Mutating a nanobody against a bacterial DUF985 protein

The target is a bacterial DUF985 domain-containing protein, possibly just one domain of it. The binder is a nanobody of 122 residues.

Target sequence: MPGTAERLGLEPHPEGGSFRRTWTAPAADDGRPRATAILFLLATGESSAWHTVDADELWLWHGPGRLRLQVGDDVVELGPEHVQALVPAGVRQRAEPVDGEVLVSCVVSPGFEWAGFTLDGPPA

Starting nanobody: AVQLQASGGGFVQPGGSLRLSCAASGFTFSRYLMGWFRQAPGKEREFVSAIGPNADFSYYADSVKGRFTISRDNSKNTVYLQMNSLRAEDTATYYCAASGTGARGPFDFDYWGQGTQVTVSS

Co-folded model of the target and the binder:
Amino acid sequence: MPGTAERLGLEPHPEGGSFRRTWTAPAADDGRPRATAILFLLATGESSAWHTVDADELWLWHGPGRLRLQVGDDVVELGPEHVQALVPAGVRQRAEPVDGEVLVSCVVSPGFEWAGFTLDGPPA
Amino acid sequence: AVQLQASGGGFVQPGGSLRLSCAASGFTFSRYLMGWFRQAPGKEREFVSAIGPNADFSYYADSVKGRFTISRDNSKNTVYLQMNSLRAEDTATYYCAASGTGARGPFDFDYWGQGTQVTVSS
Repeated sequence: MPGTAERLGLEPHPEGGSFRRTWTAPAADDGRPRATAILFLLATGESSAWHTVDADELWLWHGPGRLRLQVGDDVVELGPEHVQALVPAGVRQRAEPVDGEVLVSCVVSPGFEWAGFTLDGPPA
Repeated sequence: AVQLQASGGGFVQPGGSLRLSCAASGFTFSRYLMGWFRQAPGKEREFVSAIGPNADFSYYADSVKGRFTISRDNSKNTVYLQMNSLRAEDTATYYCAASGTGARGPFDFDYWGQGTQVTVSS
């Protein structure tokens, strides 16, 4: 049977894991989309490397595994009891699965641009 | 109008080297992630390498790691691919591409070039 990334049409991300953009909101007056959304998968052994984005990023948990999300100096565990977390613009973030593969949505507002993305290390 | 002009392809023996260039115009080059893809006849297009807007990160397909090096010169609006230790399976048309937002993944690209042929043969 095909794996989750193949079934959902996900492709590798430079931070690690696999993703697909699912939504690009209409642009604001400056030409930047008001928001973008992706599906993001971290399989066992993968991680989202330390990175920053120049916009707020909301992580929304879909399971089945739990996710450890580092937000600057803070740690948040996403799962059935804590289903979403916000990473403010410019704050370094990192993520890894706790107990098996985990699917999330990530919503970035204003919309994600490569010019606003900084990776601290290579993807896992 | 956006243009991506890839060049530097040719015939080379196994173990040899080539350097590909891709000159860009019609968009703000320094804000875009640049990438290289390749397609052999009868095969799907495959990712080769990509480099971030300020060259602060780069990544490679497993099949080319350690042999290929991507670089960019934002003052010349040009991205390069240095290909060393070439093998027969590297034979393909090589395309450069540009992504502003990565709309369907890091490899979903807004703009594509025409490509340059690389042939690795004895």

The site combines target strand residues, including Glu11, Phe19, Arg21 and Phe117 to Leu119, with loop residues such as Pro14 and Phe112 to Ala115. The nanobody meets it with its binding loops, CDR1, CDR2 and CDR3. Numbering runs sequentially along each chain and follows no antibody scheme.

All structures and effects on binding here are computed, not measured. Each variant is compared with the parent, meaning the best design so far.

1. What does Gly100Arg do in CDR3? Prediction: it is advantageous, and the variant becomes the parent. Glycine makes a backbone-to-backbone hydrogen bond with target Trp114. Arginine keeps that bond and lies against target Glu113, forming a salt bridge. Pairing opposite charges probably supplies the gain.

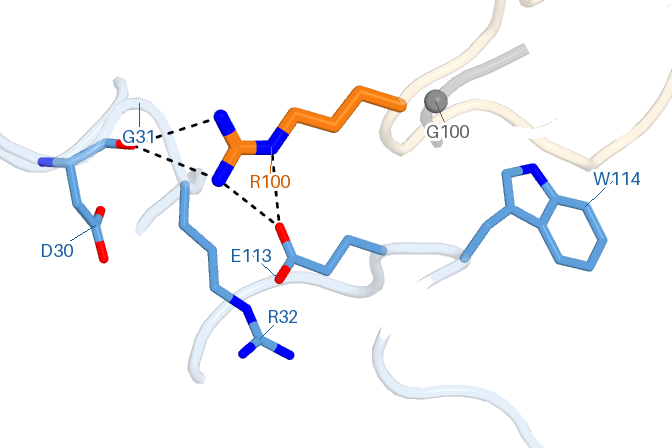
Gly100Arg near target Asp30, Gly31, Arg32, Glu113 and Trp114, with the old side chain gray, the new one orange and target residues blue. In every panel, a dashed line is a polar contact in that particular model; the text goes by what most predictions agree on, which may be fewer bonds.

2. How does Pro106Leu fare in CDR3? Prediction: binding is unchanged, so the parent stays. Proline has no consistent target contact here, while leucine touches target Pro14. That nonpolar contact apparently adds too little in this setting.

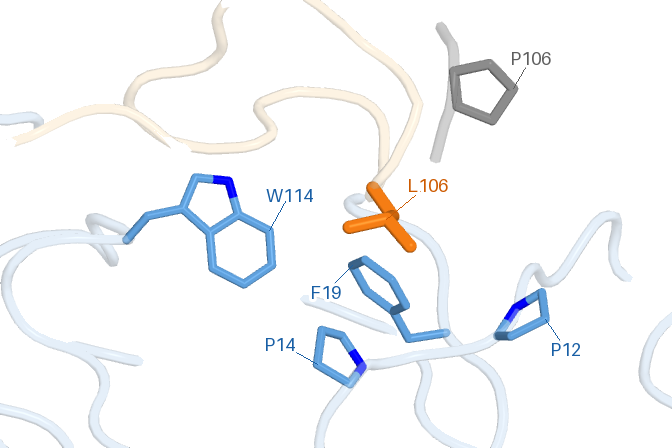
Pro106Leu, with the old binder overlaid on the new pose, near target Pro12, Pro14, Phe19 and Trp114.

3. What follows from Leu33Asp in CDR1? Prediction: it is severely damaging and is dropped. Leucine rests against target Trp114, but with aspartate the nanobody cannot be placed reliably, so its contacts are unknown. A likely cause is the cost of burying a charge against an aromatic ring.

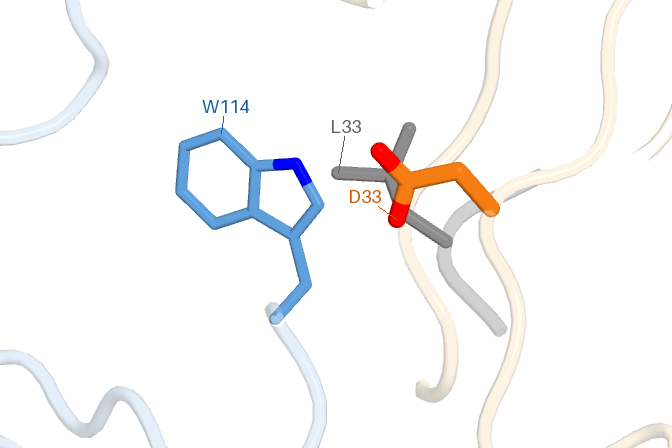
Leu33Asp with target Trp114.

4. What about Ser99Asp in CDR3? Prediction: binding is improved, and the mutation is carried forward. Serine only grazes target Trp114 in the parent, whereas aspartate hydrogen bonds to it. The carboxylate reaches a little farther and is a good acceptor, which may make that bond easier to form.

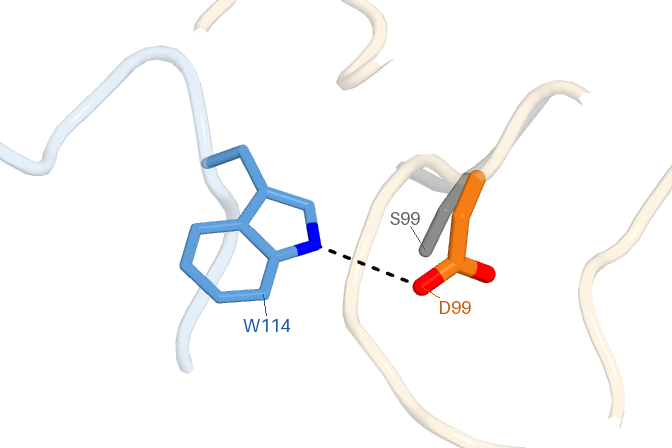
Ser99Asp with target Trp114.

5. How does Pro106Leu fare with Asp99 in the binder? Prediction: it is advantageous and joins the parent. Proline now sits against target Glu11 and Arg20, and leucine trades those contacts for a backbone hydrogen bond to Glu11. Removing proline's ring may let the loop settle differently. The contrast with variant 2 suggests that a mutation's value depends on the rest of its loop.

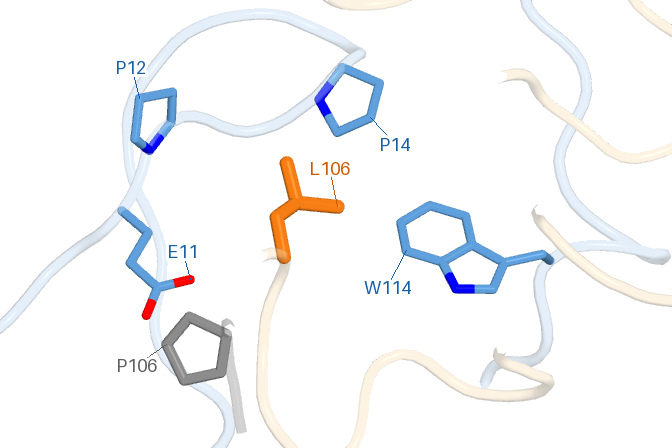
Pro106Leu, with the old binder overlaid on the new pose, near target Glu11, Pro12, Pro14 and Trp114.

6. What does Leu33Ala do in CDR1? Prediction: it is tolerated, with no gain, and leucine stays. Both side chains touch target Trp114. Taken with the aspartate variant, this suggests that nonpolar character matters more than size here.

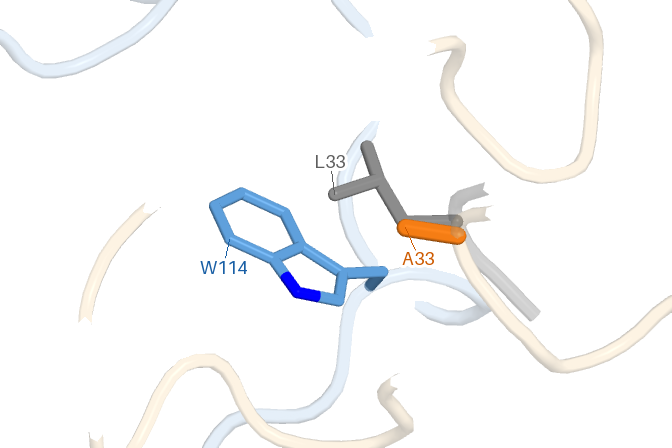
Leu33Ala with target Trp114.

7. What is the effect of Asp99Glu in CDR3? Prediction: binding is reduced, so aspartate remains. Glutamate keeps the hydrogen bond to target Trp114 and also leans against it. Binder residues 100 to 102 gain contacts with target Asp30, Pro33 and Arg21, but binder Leu106 and Phe107 lose target Glu11. The longer side chain seems to shift the loop at a net cost.

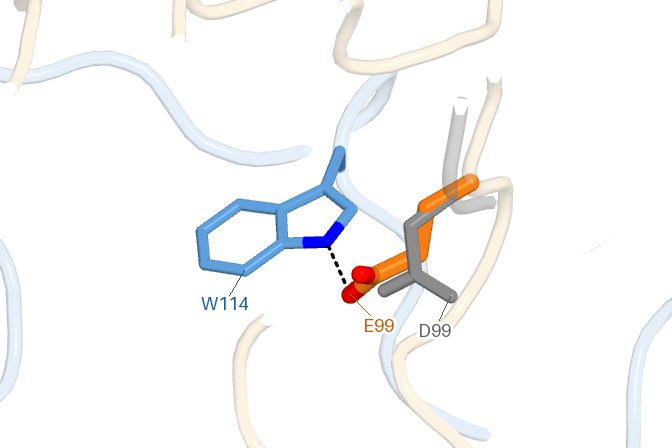
Asp99Glu with target Trp114.

8. How does Phe57Met fare in CDR2? Prediction: it is damaging and is set aside. Phenylalanine nestles among target Pro14, Trp114, Phe117 and Leu119, while methionine reaches only Phe117. A flexible nonpolar chain apparently cannot cover this patch as a broad ring does.

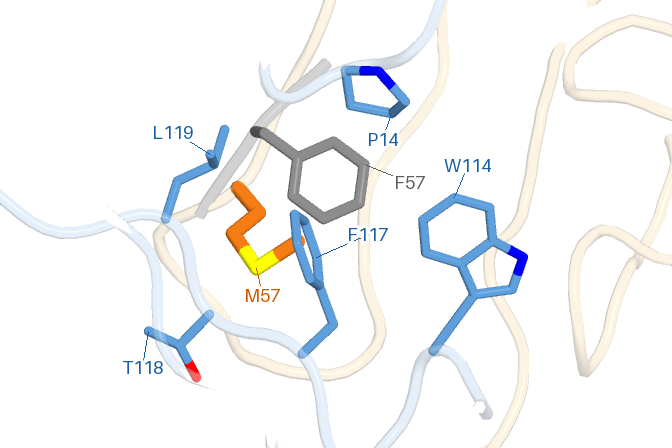
Phe57Met with target Pro14, Trp114, Phe117, Thr118 and Leu119.

9. What about Phe57Lys at the same position? Prediction: binding is greatly reduced, and phenylalanine stays. Of the ring's partners, lysine retains only target Leu119, though binder Thr101 picks up target Pro33. Lysine probably compounds the lost packing by bringing a charge into a hydrophobic patch.

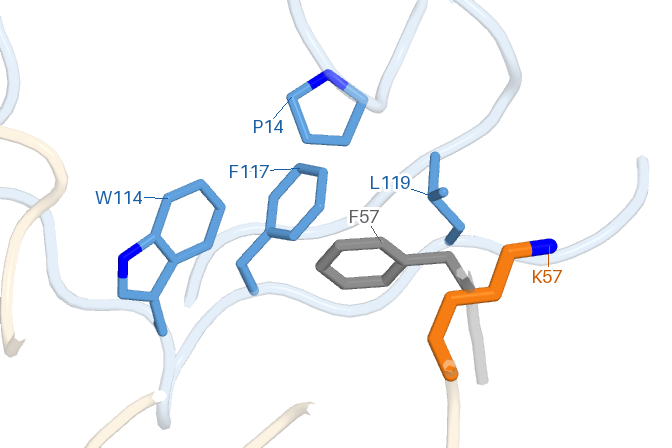
Phe57Lys with target Pro14, Trp114, Phe117 and Leu119.

10. What follows from Arg31Ile in CDR1? Prediction: binding is unchanged, and the parent is retained. Isoleucine preserves the contact with target Ala115 but gives up the salt bridge to target Glu113. That bridge may be dispensable because binder Arg100 can pair with the same glutamate.

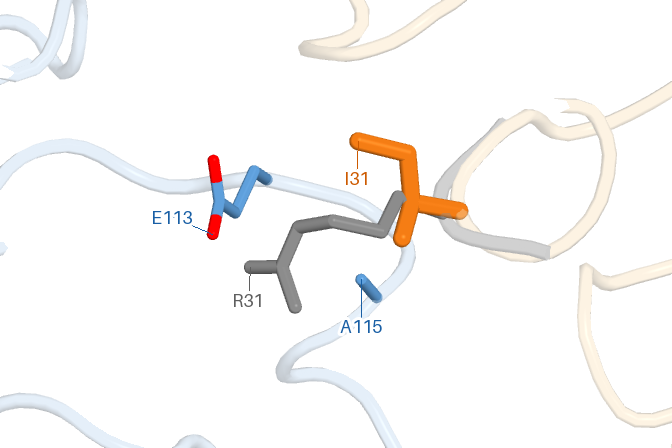
Arg31Ile with target Glu113 and Ala115.

11. What does Gly102Trp do in CDR3? Prediction: it is damaging, so glycine stays. Glycine merely brushes target Phe19, Arg21 and Trp114. Tryptophan presses against target Pro14, Phe19 and Trp114, and binder Thr101 gains target Pro33. These added contacts do not explain the result, though the loop may need glycine's small size or flexibility.

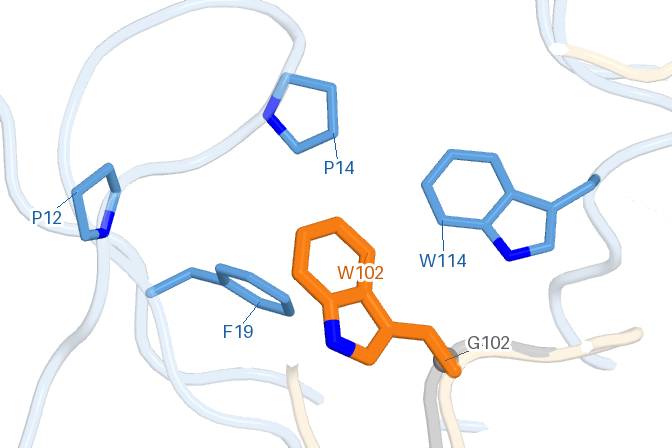
Gly102Trp with target Pro12, Pro14, Phe19 and Trp114.

12. How does Ala103Pro fare in CDR3? Prediction: it is tolerated but brings no gain and is not kept. Alanine skims target Arg21 and Thr24. Proline contacts target Glu11 and Phe19 and forms a backbone hydrogen bond with target Arg21, which binder Arg104 also comes to touch. More contacts need not mean better predicted binding.

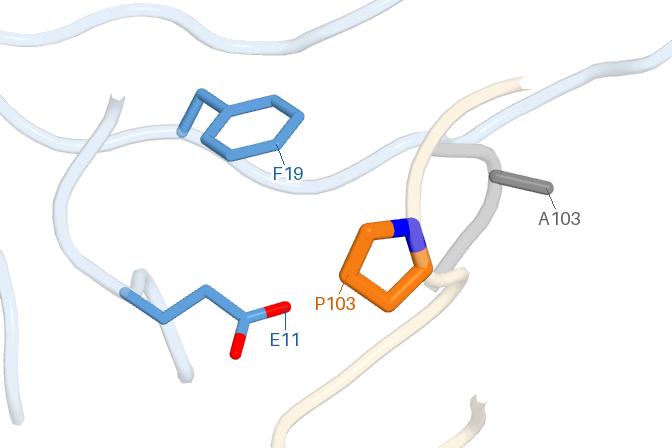
Ala103Pro, with the old binder overlaid on the new pose, near target Glu11 and Phe19.

13. What is the effect of Asp56Ser in CDR2? Prediction: binding is improved, making this variant the parent. Both residues hydrogen bond to the backbone of target Leu119, but serine also fits against target Thr118. Elsewhere, binder Leu106 gains contact with target Trp114. A small, neutral hydroxyl may sit beside this strand more easily than a carboxylate.

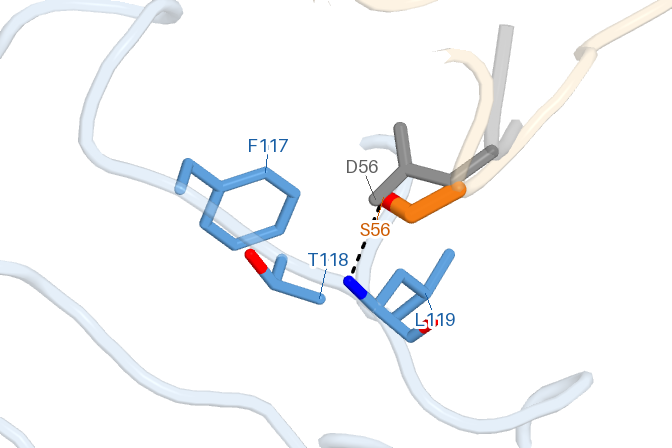
Asp56Ser with target Phe117, Thr118 and Leu119.

14. What about Thr101Gly in CDR3? Prediction: it is damaging, and threonine remains. The backbone hydrogen bond to target Arg21 survives, and binder Arg100 gains packing against target Glu113. However, binder Ser56 loses target Thr118, and binder Arg104 approaches the likewise positive target Arg20. Glycine may loosen the loop enough to allow this less favorable arrangement.

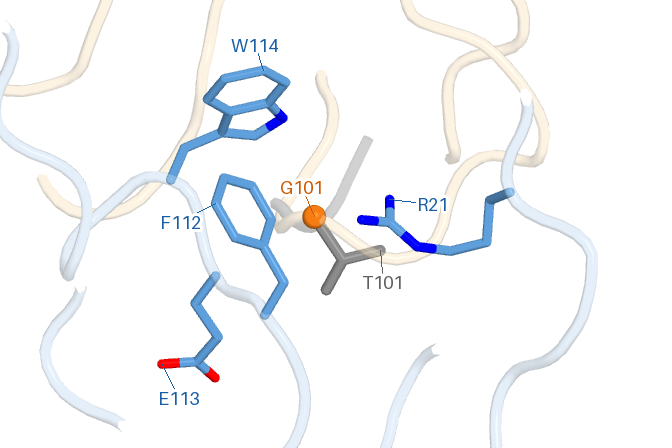
Thr101Gly with target Arg21, Phe112, Glu113 and Trp114.

15. How does Ala103Pro fare with Ser56 in the binder? Prediction: binding is reduced, so alanine stays. Where alanine hardly reaches target Arg21, proline again bonds to its backbone and touches target Phe19. Binder Thr101 and Arg104 gain target Phe112 and Arg21, respectively. Yet binder Ser56 loses target Thr118, and binder Leu106 loses target Pro14 and Trp114. The stiffer CDR3 seems to undo packing that benefits this parent.

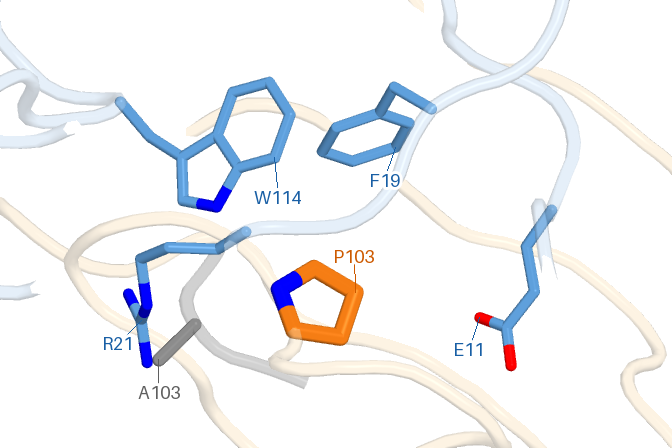
Ala103Pro with target Glu11, Phe19, Arg21 and Trp114.

16. What does Leu106Tyr do in CDR3? Prediction: it is damaging and is not adopted. Leucine lies against target Pro14 and Trp114, whereas tyrosine makes only glancing contact with target Glu11. The larger, more polar ring probably does not fit the space leucine occupies.

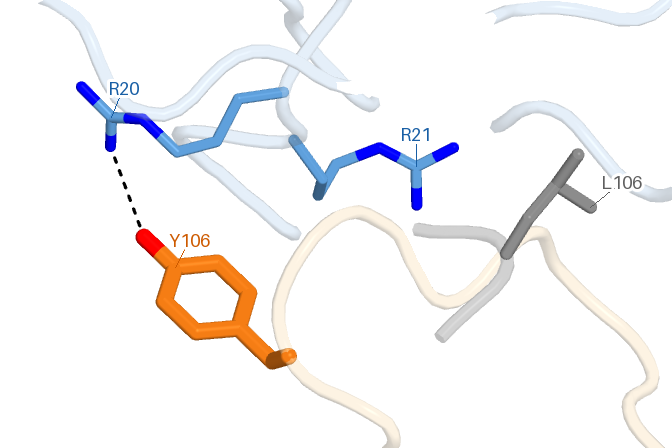
Leu106Tyr, with the old binder overlaid on the new pose, near target Arg20 and Arg21.

The best design overall is variant 13, which carries Asp56Ser, Ser99Asp, Gly100Arg and Pro106Leu. Its predicted binding is greatly improved over the start, and its interface is modelled with confidence.

Final nanobody: AVQLQASGGGFVQPGGSLRLSCAASGFTFSRYLMGWFRQAPGKEREFVSAIGPNASFSYYADSVKGRFTISRDNSKNTVYLQMNSLRAEDTATYYCAADRTGARGLFDFDYWGQGTQVTVSS

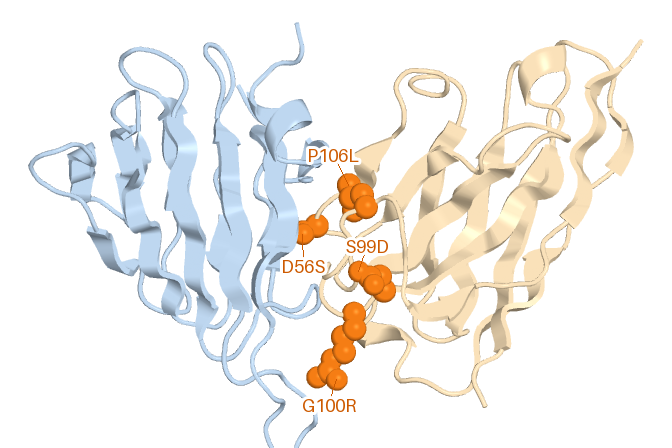
The whole final complex, with the target pale blue, the binder pale orange and side chains that differ from the start as orange spheres.

The predictions favor a binder that surrounds target Trp114 and covers the hydrophobic surface beside it. On the binder, that means phenylalanine at 57, a nonpolar residue such as leucine or alanine at 33, and leucine at 106 once Asp99 is present. The favored polar partners are aspartate at 99 for target Trp114, arginine at 100 for target Glu113, and serine at 56 for target Thr118 and Leu119. Binder position 31 is more forgiving, accepting isoleucine in place of arginine.

The predictions argue most strongly against charge at binder positions 33 and 57. They also disfavor methionine at 57, a longer acid at 99, and large rings at 102 or 106. In the middle of CDR3, they support keeping Thr101, Gly102 and Ala103, since changing the loop's flexibility can cost contacts elsewhere in the interface.